The target was a bacterial DUF3574 domain-containing protein.

Target sequence: MSGFACGEGGQRAVQEMVYFGTDTPSGSVTPEDWTRFLTETVTPRFPEGLSVWQASGQWRAASGVMVNEPTYILSLIHPGNATTDKAMRDILSSYKTRFHQEAVLRVSSAVCTSL

Starting minibinder sequence: GRRRRRKRDYRFEYKKRVGGQPITAIVDYNVEIDEDDDDDEVAAKVAAAQARAEEWAEQFAESLEEQLEREAREQQ

Predicted structure:
């Protein structure tokens, strides 16, 4: 995996993309639920900034059937240290517990940021 | 007797290269384990979760690869 380098003035960081499914055993994660989760759980851990949007997600359920569901996507950038990794893990764990999710997909990439 | 079920968190990591860029797909999975499960039963449940997680990570990487190919064509 050699070859990752930032140009002059760039700093190494980690970009996270997290895919949160919205189907629940009792219904769905509502826009109000999502907003509360962001405000109470995500923003306190990453107050510097984040982006969110909604998309359609596909994944294979335990039954083997492909499932389509509305999905919230969280995007943010952090320094890639143990503290921010733990913050990410806590966010994912909280979501799974609160909304009874079986699994959450997190995609981490090395990126360069400018000053 | 009484039965207790516990959810155990597993973290499955998959390193992929998409368009030459390394990414790490991480699936945080809650696997339900019964207190009465023996080691073989636990292993089977974890293996099933791992298989589903790996498939999800592969589907994601394939979708991202297709997106990058489409964008490359748009620049011609």
């Amino acid at each position: 995996m050699s070859g990752f380098a930032c140009g002059e003035g760039g700093q190494r960081a980690v970009q996270e993309m997290v895919y949160f499914g919205t189907d629940t055993p009792s219904g769905s994660v509502t826009p109000e639920d999502w907003t509360r989760f962001l405000t109470e759980t995500v923003t306190p851990r990453f107050p510097e900034g984040l982006s969110v949007w909604q998309a359609s997600g596909q994944w294979r359920a335990a039954s083997g059937v492909m499932v389509n569901e509305p999905t919230y996507i969280l995007s943010l950038i952090h320094p890639g240290n143990a503290t921010t990794d733990k913050a990410m893990r806590d966010i994912l764990s909280s979501y799974k517990t609160r909304f009874h999710q079986e699994a959450v997909l997190r995609v981490s990439s090395a990126v360069c940021t400018s000053l | 007797g009484r039965r207790r079920r516990r959810k155990r968190d597993y973290r499955f990591e998959y390193k992929k290269r998409v368009g030459g860029q390394p990414i790490t797909a991480i699936v945080d999975y809650n696997v339900e384990i019964d207190e009465d499960d023996d080691d073989d039963e636990v292993a089977a449940k974890v293996a099933a979760a791992q298989a589903r997680a790996e498939e999800w990570a592969e589907q994601f990487a394939e979708s991202l690869e297709e997106q990058l190919e489409r964008e490359a064509r748009e620049q011609q």

All structures and shifts in binding described here were predicted, and none was measured.

Round 1 made A25F + A57V + Q59R, and predicted affinity was higher, so this became the parent. On the binder's second strand, Ala25 had only grazed the target, whereas Phe25 lay against target Leu105 and Val107. In the helix, Val57 just reached target Leu105, and Arg59 sat near the like charge of target Arg60. Covering more hydrophobic surface with the ring was a plausible source of the gain, though no change was isolated.

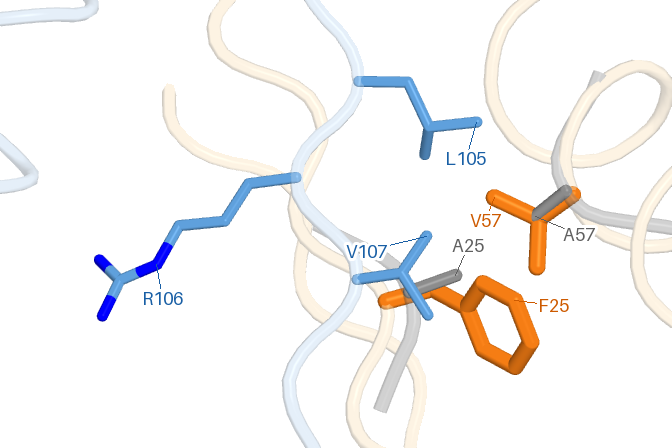
A25F and A57V beside target Leu105, Arg106 and Val107, with old side chains gray, new ones orange and target residues blue. Only one of the repeated predictions is pictured each time, with dashes for its possible hydrogen bonds; only those that persist from model to model count as bonds in the text.

With I26L + R52K + W56Y in round 2, computed binding went down sharply. Binder Leu26 and Lys52 kept their predecessors' contacts. On the helix, Trp56 had spanned target Trp59, Ala103, Val104 and Leu105, but the smaller Tyr56 held only Trp59 and Leu105 of that patch, the likeliest reason for the loss. Binder Gln21 also lost its hydrogen bond to the backbone of target Ala110.

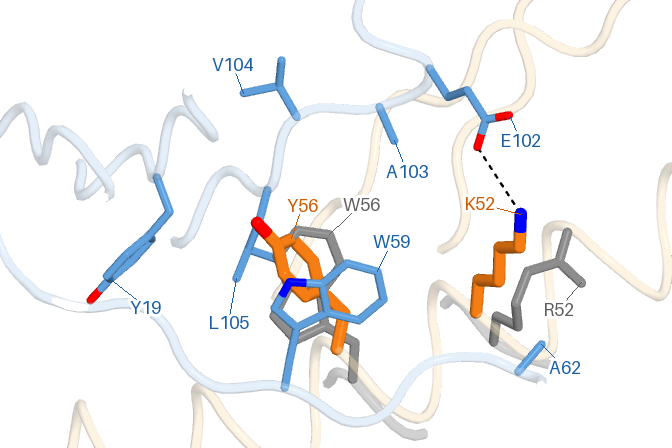
W56Y and R52K with target Trp59, Glu102, Ala103, Val104 and Leu105.

Round 3 tried I26K + D28G + V57N, and the modelled interface deteriorated severely, leaving no reliable placement of the binder. In the parent, Ile26 and Asp28 paired backbone to backbone with target Arg106 and Val104. A flexible glycine may have loosened that strand, or the lysine may have been repelled by target Arg106.

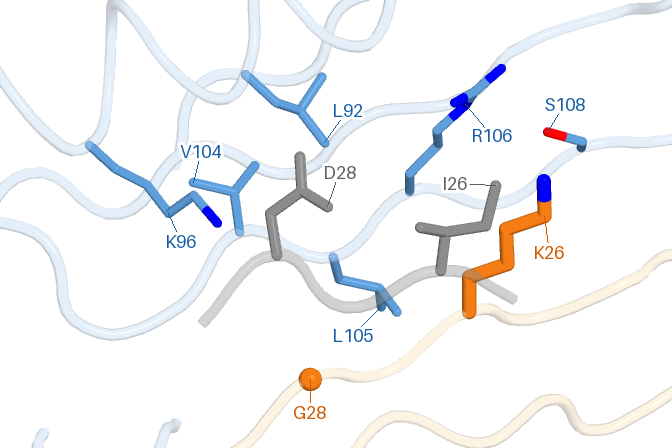
I26K and D28G with target Leu92, Lys96, Val104 and Arg106.

W56R + V57A + R59Q, in round 4, gave far lower predicted affinity and no trustworthy complex. Binder Ala57 and Gln59 merely restored starting residues, so suspicion fell on Arg56, which put a charge where tryptophan had covered the largely nonpolar patch around target Trp59 and Leu105.

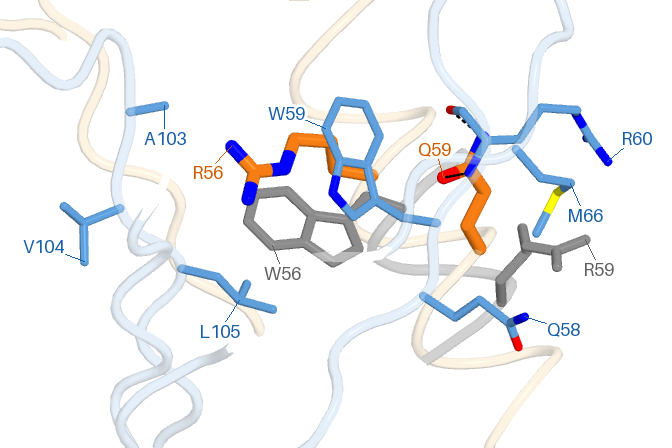
W56R and R59Q with target Trp59, Arg60, Met66 and Leu105.

In round 5, N30D + D36A left computed binding about level, and the parent was kept. On the second strand, Asp30 replaced Asn30's hydrogen bond to target Lys96 with a salt bridge, while binder Asp28 stopped resting against that lysine, perhaps an even trade. Binder position 36, in a loop, made no lasting contact either way.

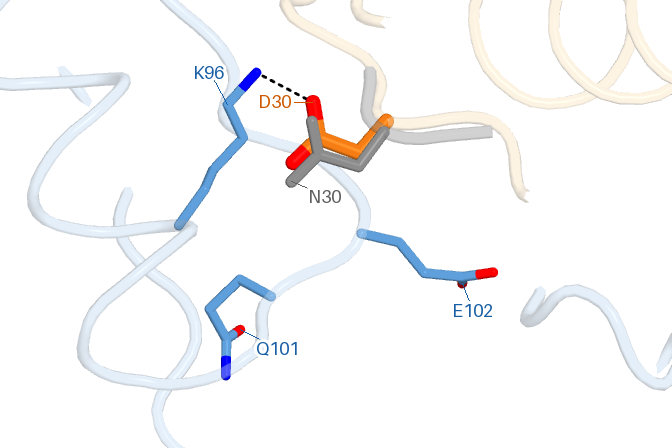
N30D with target Lys96, Gln101 and Glu102.

Round 6 combined F25R + I26L + D28E, and predicted affinity was much lower. The binder could not be placed with confidence. Arginine probably suited target Leu105 and Val107 poorly compared with the parent's Phe25, although the longer Glu28 could also have disturbed the strand near target Leu92 and Lys96.

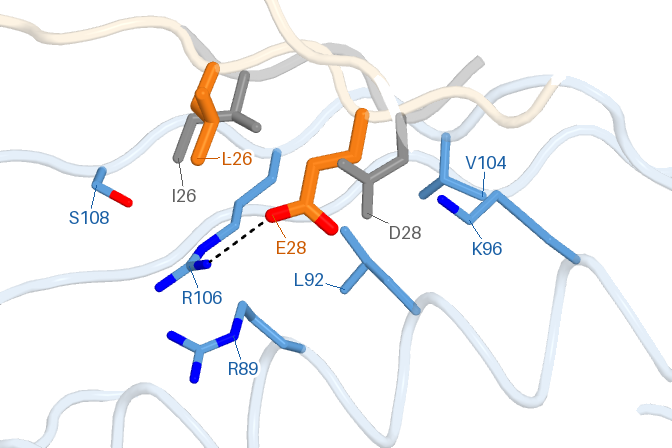
D28E and I26L with target Leu92, Lys96, Val104 and Arg106.

After I23M + N30D + F60V in round 7, the modelled interface improved, and this design became the parent. On the second strand, flexible Met23 settled against target Val107, which Ile23 had only brushed, and Asp30 formed a salt bridge with target Lys96. In the helix, Val60 kept Phe60's contacts with target Tyr19 and Leu105 but gave up Val107, while binder Leu64 newly met target Met17. As N30D had made little difference in round 5, hydrophobic repacking seemed the better explanation.

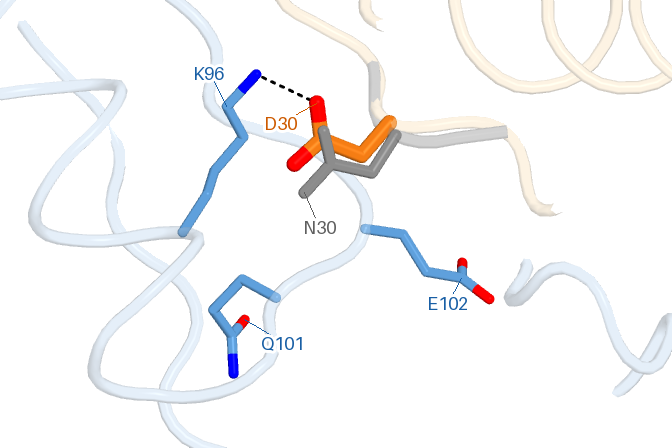
N30D beside target Lys96, Gln101 and Glu102.

Round 8 introduced F25K + Y29F, and computed binding went down steeply, with no dependable binding geometry. Phe29 lacked the hydroxyl of the parent's Tyr29, which had hydrogen-bonded to target Glu102. Lys25, however, echoed round 6: a positive charge again replaced the ring covering target Leu105 and Val107, making it the stronger suspect.

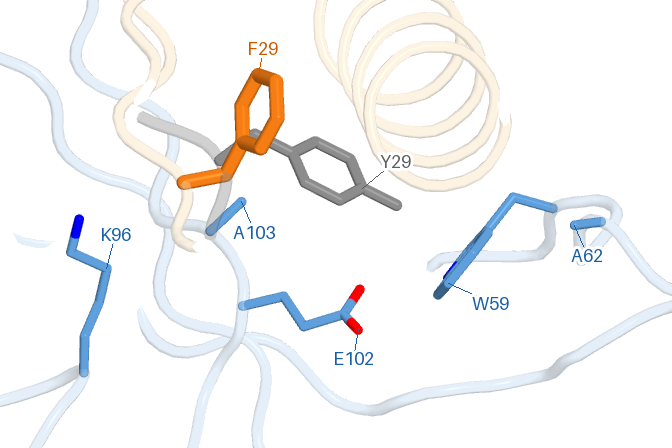
Y29F with target Trp59, Glu102 and Ala103.

For D9F + Y29E + V57W in round 9, predicted affinity was far lower, and the binder's position was uncertain. Phe9, on the first strand, could not keep Asp9's salt bridge to target Lys96. Binder Glu29 would have faced the like charge of target Glu102, and Trp57 added considerable bulk to the helix. Any of these could have contributed.

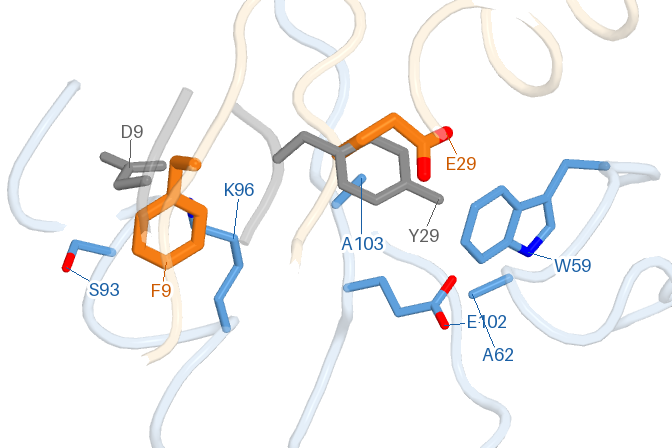
Y29E and D9F, laid onto the parent's pose, with target Trp59, Lys96, Glu102 and Ala103.

Round 10, D9N + Y29P, left the modelled interface about as good as the parent's and was not carried forward. Binder Asn9 gave up the salt bridge to target Lys96, and Pro29 still touched target Glu102 but without the hydrogen bond. The backbone bond from binder Asp28 to target Val104 also went, consistent with proline's poor fit in strands. A regained salt bridge from binder Arg52 to target Glu102 may have compensated.

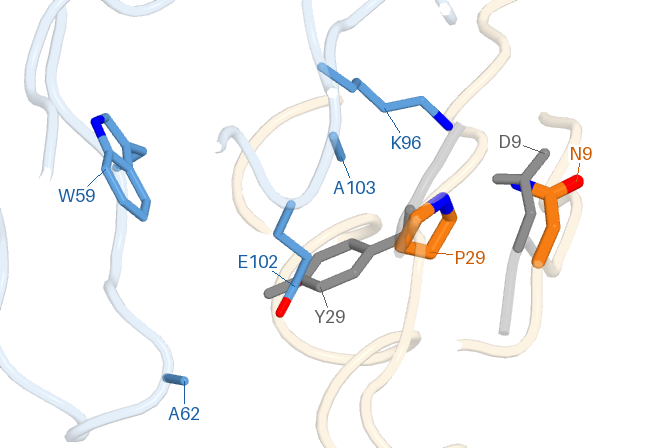
Y29P and D9N with target Lys96, Glu102 and Ala103.

With F25Y + I26A + E55L in round 11, computed binding held steady, and the parent stayed. Binder Tyr25 covered target Leu105 and Val107 as phenylalanine had, suggesting that either ring served. Ala26 lost side-chain contact with target Arg106 but kept the backbone bond. On the helix, Leu55 gave up Glu55's salt bridge to target Arg60 at no evident net cost.

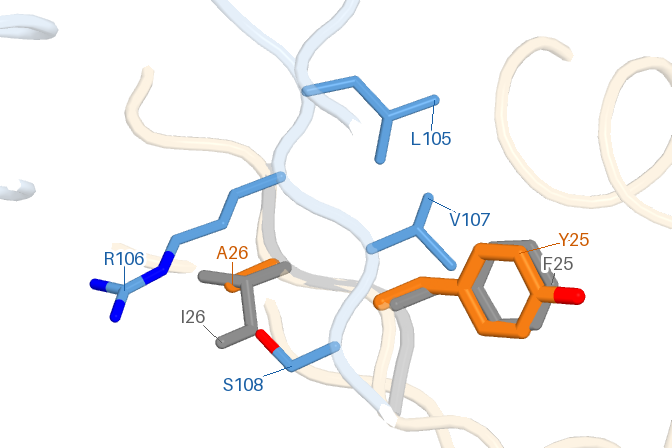
F25Y and I26A with target Leu105, Arg106 and Val107.

Round 12 made D9E + F25Y + Y29Q, and predicted affinity was essentially unchanged, so none was adopted. Binder Glu9 preserved the salt bridge to target Lys96, and Tyr25 again lay over target Leu105 and Val107. Gln29 kept Tyr29's contact with target Ala103 but not Glu102, so that hydrogen bond appeared dispensable.

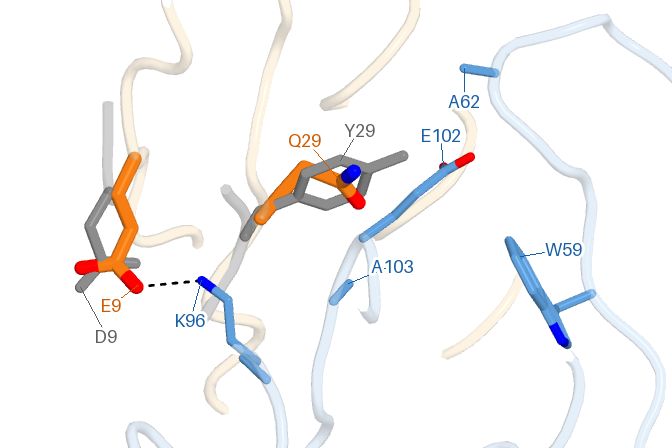
Y29Q and D9E with target Lys96, Glu102 and Ala103.

I26V + R59N, in round 13, made little difference to computed binding and did not displace the parent. Binder Val26 retained only the backbone bond to target Arg106, as alanine had. The parent's Arg59 hydrogen-bonded to target Gln58, which the shorter Asn59 scarcely reached. Neither lost contact seemed essential.

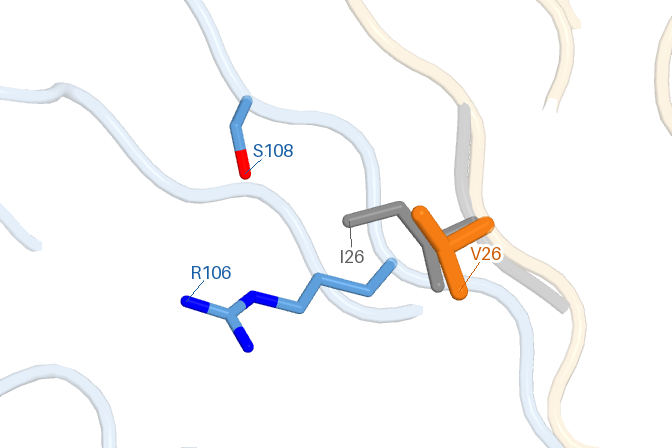
I26V with target Arg106 and Ser108.

In round 14, D9H + D30N + L68A gave about the same predicted affinity, and the parent was retained. The salt bridges from binder Asp9 and Asp30 to target Lys96 disappeared, but His9 hydrogen-bonded to that lysine and Asn30 still leaned on it. Neutral polar partners apparently sufficed. Binder helix position 68 had no stable target contact before or after.

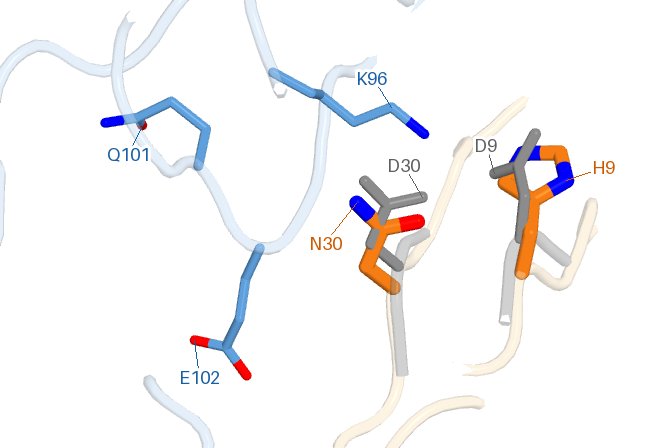
D30N and D9H with target Lys96, Gln101 and Glu102.

Round 15 altered the helix with W56F + V57G + L64D, and the modelled interface deteriorated greatly. Like tyrosine in round 2, binder Phe56 held target Trp59 and Leu105 but lost Ala103 and Val104, again suggesting a need for the larger indole ring. Asp64 also abandoned Leu64's contact with target Met17, and Gly57 may have destabilized the binder's helix.

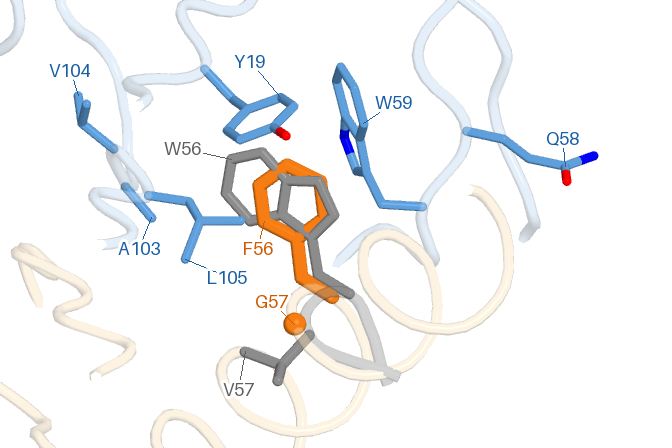
W56F and V57G with target Trp59, Ala103, Val104 and Leu105.

With I26S + Y29F + V60G in round 16, computed binding hardly moved, leaving the parent in place. Binder Phe29 lost the hydrogen bond to target Glu102 but reached target Trp59, as did binder Arg52. Meanwhile, Gly60 lost valine's contacts with target Tyr19 and Leu105, and Ser26 kept only the backbone bond to target Arg106. Gains and losses may have cancelled.

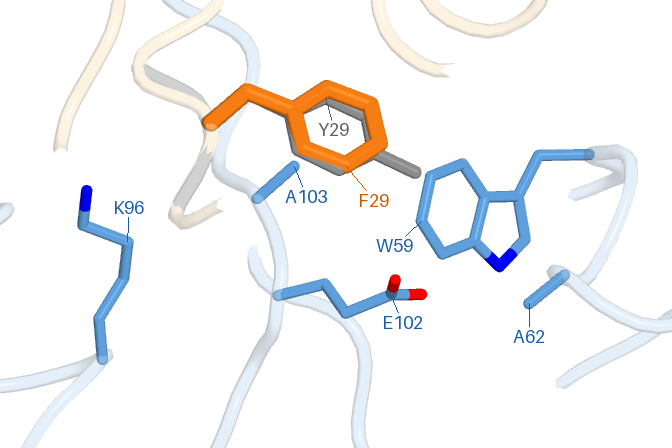
Y29F beside target Trp59, Glu102 and Ala103.

Round 17 paired D9N + Y29F, and predicted affinity was higher, making this the parent. Binder Phe29 nestled against target Trp59 as well as Glu102 and Ala103, and binder Arg52 joined it on that tryptophan. Asn9 relinquished the salt bridge to target Lys96, but binder Asp28 took one up and also contacted target Leu92. Round 10 had differed only in having proline at binder position 29, so phenylalanine accounted for the advantage over that variant, probably through aromatic packing and an intact strand.

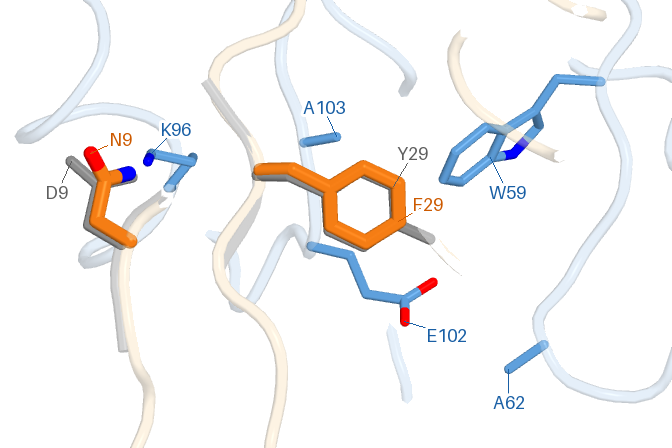
Y29F and D9N with target Trp59, Lys96, Glu102 and Ala103.

N9H + I26T + F29K, in round 18, sent computed binding far down. Binder Lys29 gained a salt bridge to target Glu102 but left target Trp59, and binder Asp28 lost its contact with target Leu92 and its salt bridge to Lys96. His9, like Asn9, only skimmed target Lys96, while Thr26 kept just the backbone bond to target Arg106. The new charge pair apparently could not offset the losses around it.

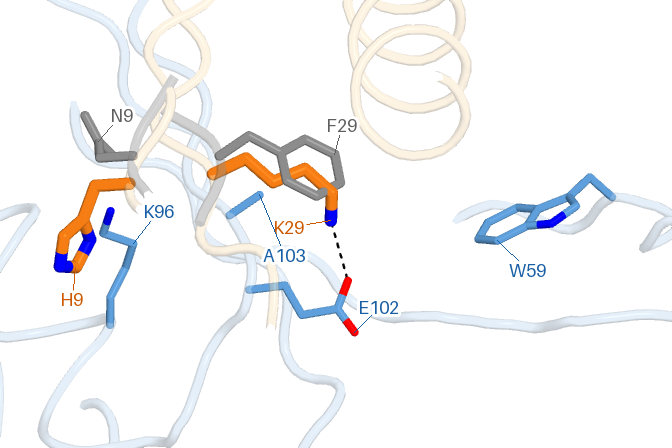
F29K and N9H with target Trp59, Lys96, Glu102 and Ala103.

Round 19 tried D28L + F29L + R52A, and the modelled interface deteriorated. Binder Leu28 still lay against target Leu92 and Lys96 but could form no salt bridge, and Leu29 reached only target Ala103. Binder Arg52 had stretched along target Trp59 through Ala62, bonding to the backbone of target Arg60 and pairing with target Glu102; Ala52 lost nearly all of this. Each change removed contacts, so none could be singled out.

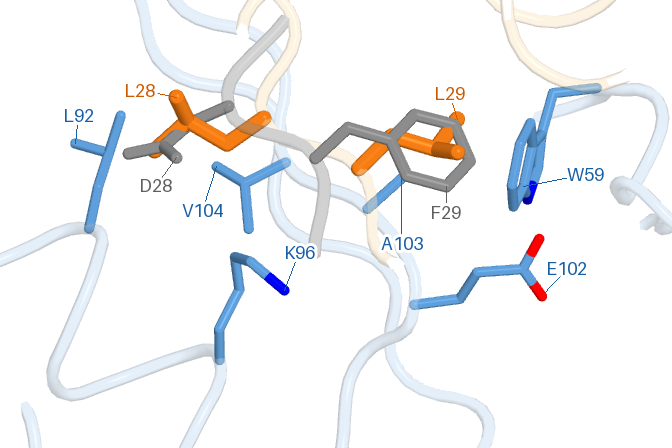
D28L and F29L with target Trp59, Leu92, Lys96 and Ala103.

The best design overall came from round 17 and carried D9N + I23M + A25F + Y29F + N30D + A57V + Q59R + F60V. Its predicted affinity was far higher than the starting design's, and its interface was modelled with confidence.

Final sequence: GRRRRRKRNYRFEYKKRVGGQPMTFIVDFDVEIDEDDDDDEVAAKVAAAQARAEEWVERVAESLEEQLEREAREQQ

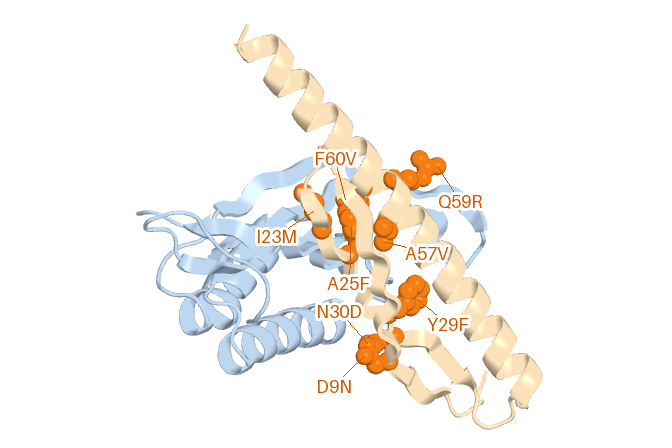
The whole final complex, with the target pale blue, the binder pale orange and side chains that differ from the start as orange spheres.

The predictions favored a binder strand pairing through its backbone at positions 24, 26, 28 and 30 with target Ser108, Arg106, Val104 and Glu102, and a helix covering the adjacent hydrophobic surface. Because changes came in groups, the side-chain preferences were largely inferred. The clearest were tryptophan at binder position 56, over target Trp59 and Ala103 through Leu105; phenylalanine or tyrosine at 25, over target Leu105 and Val107; and phenylalanine at 29, against target Trp59. Binder Met23, Val60 and Leu64 extended this nonpolar cover.

Around that core, the predictions favored binder Asp28 and a polar residue at 30 beside target Lys96, and a long Arg52 along target Trp59 through Ala62. Binder positions 9, 26, 55, 59 and 60 were more forgiving, and individual salt bridges were often expendable. The changes to avoid in the binder were a charge at 25 or 29, any of the tested replacements for Trp56 and, less certainly, the loss of Asp28 or Val57.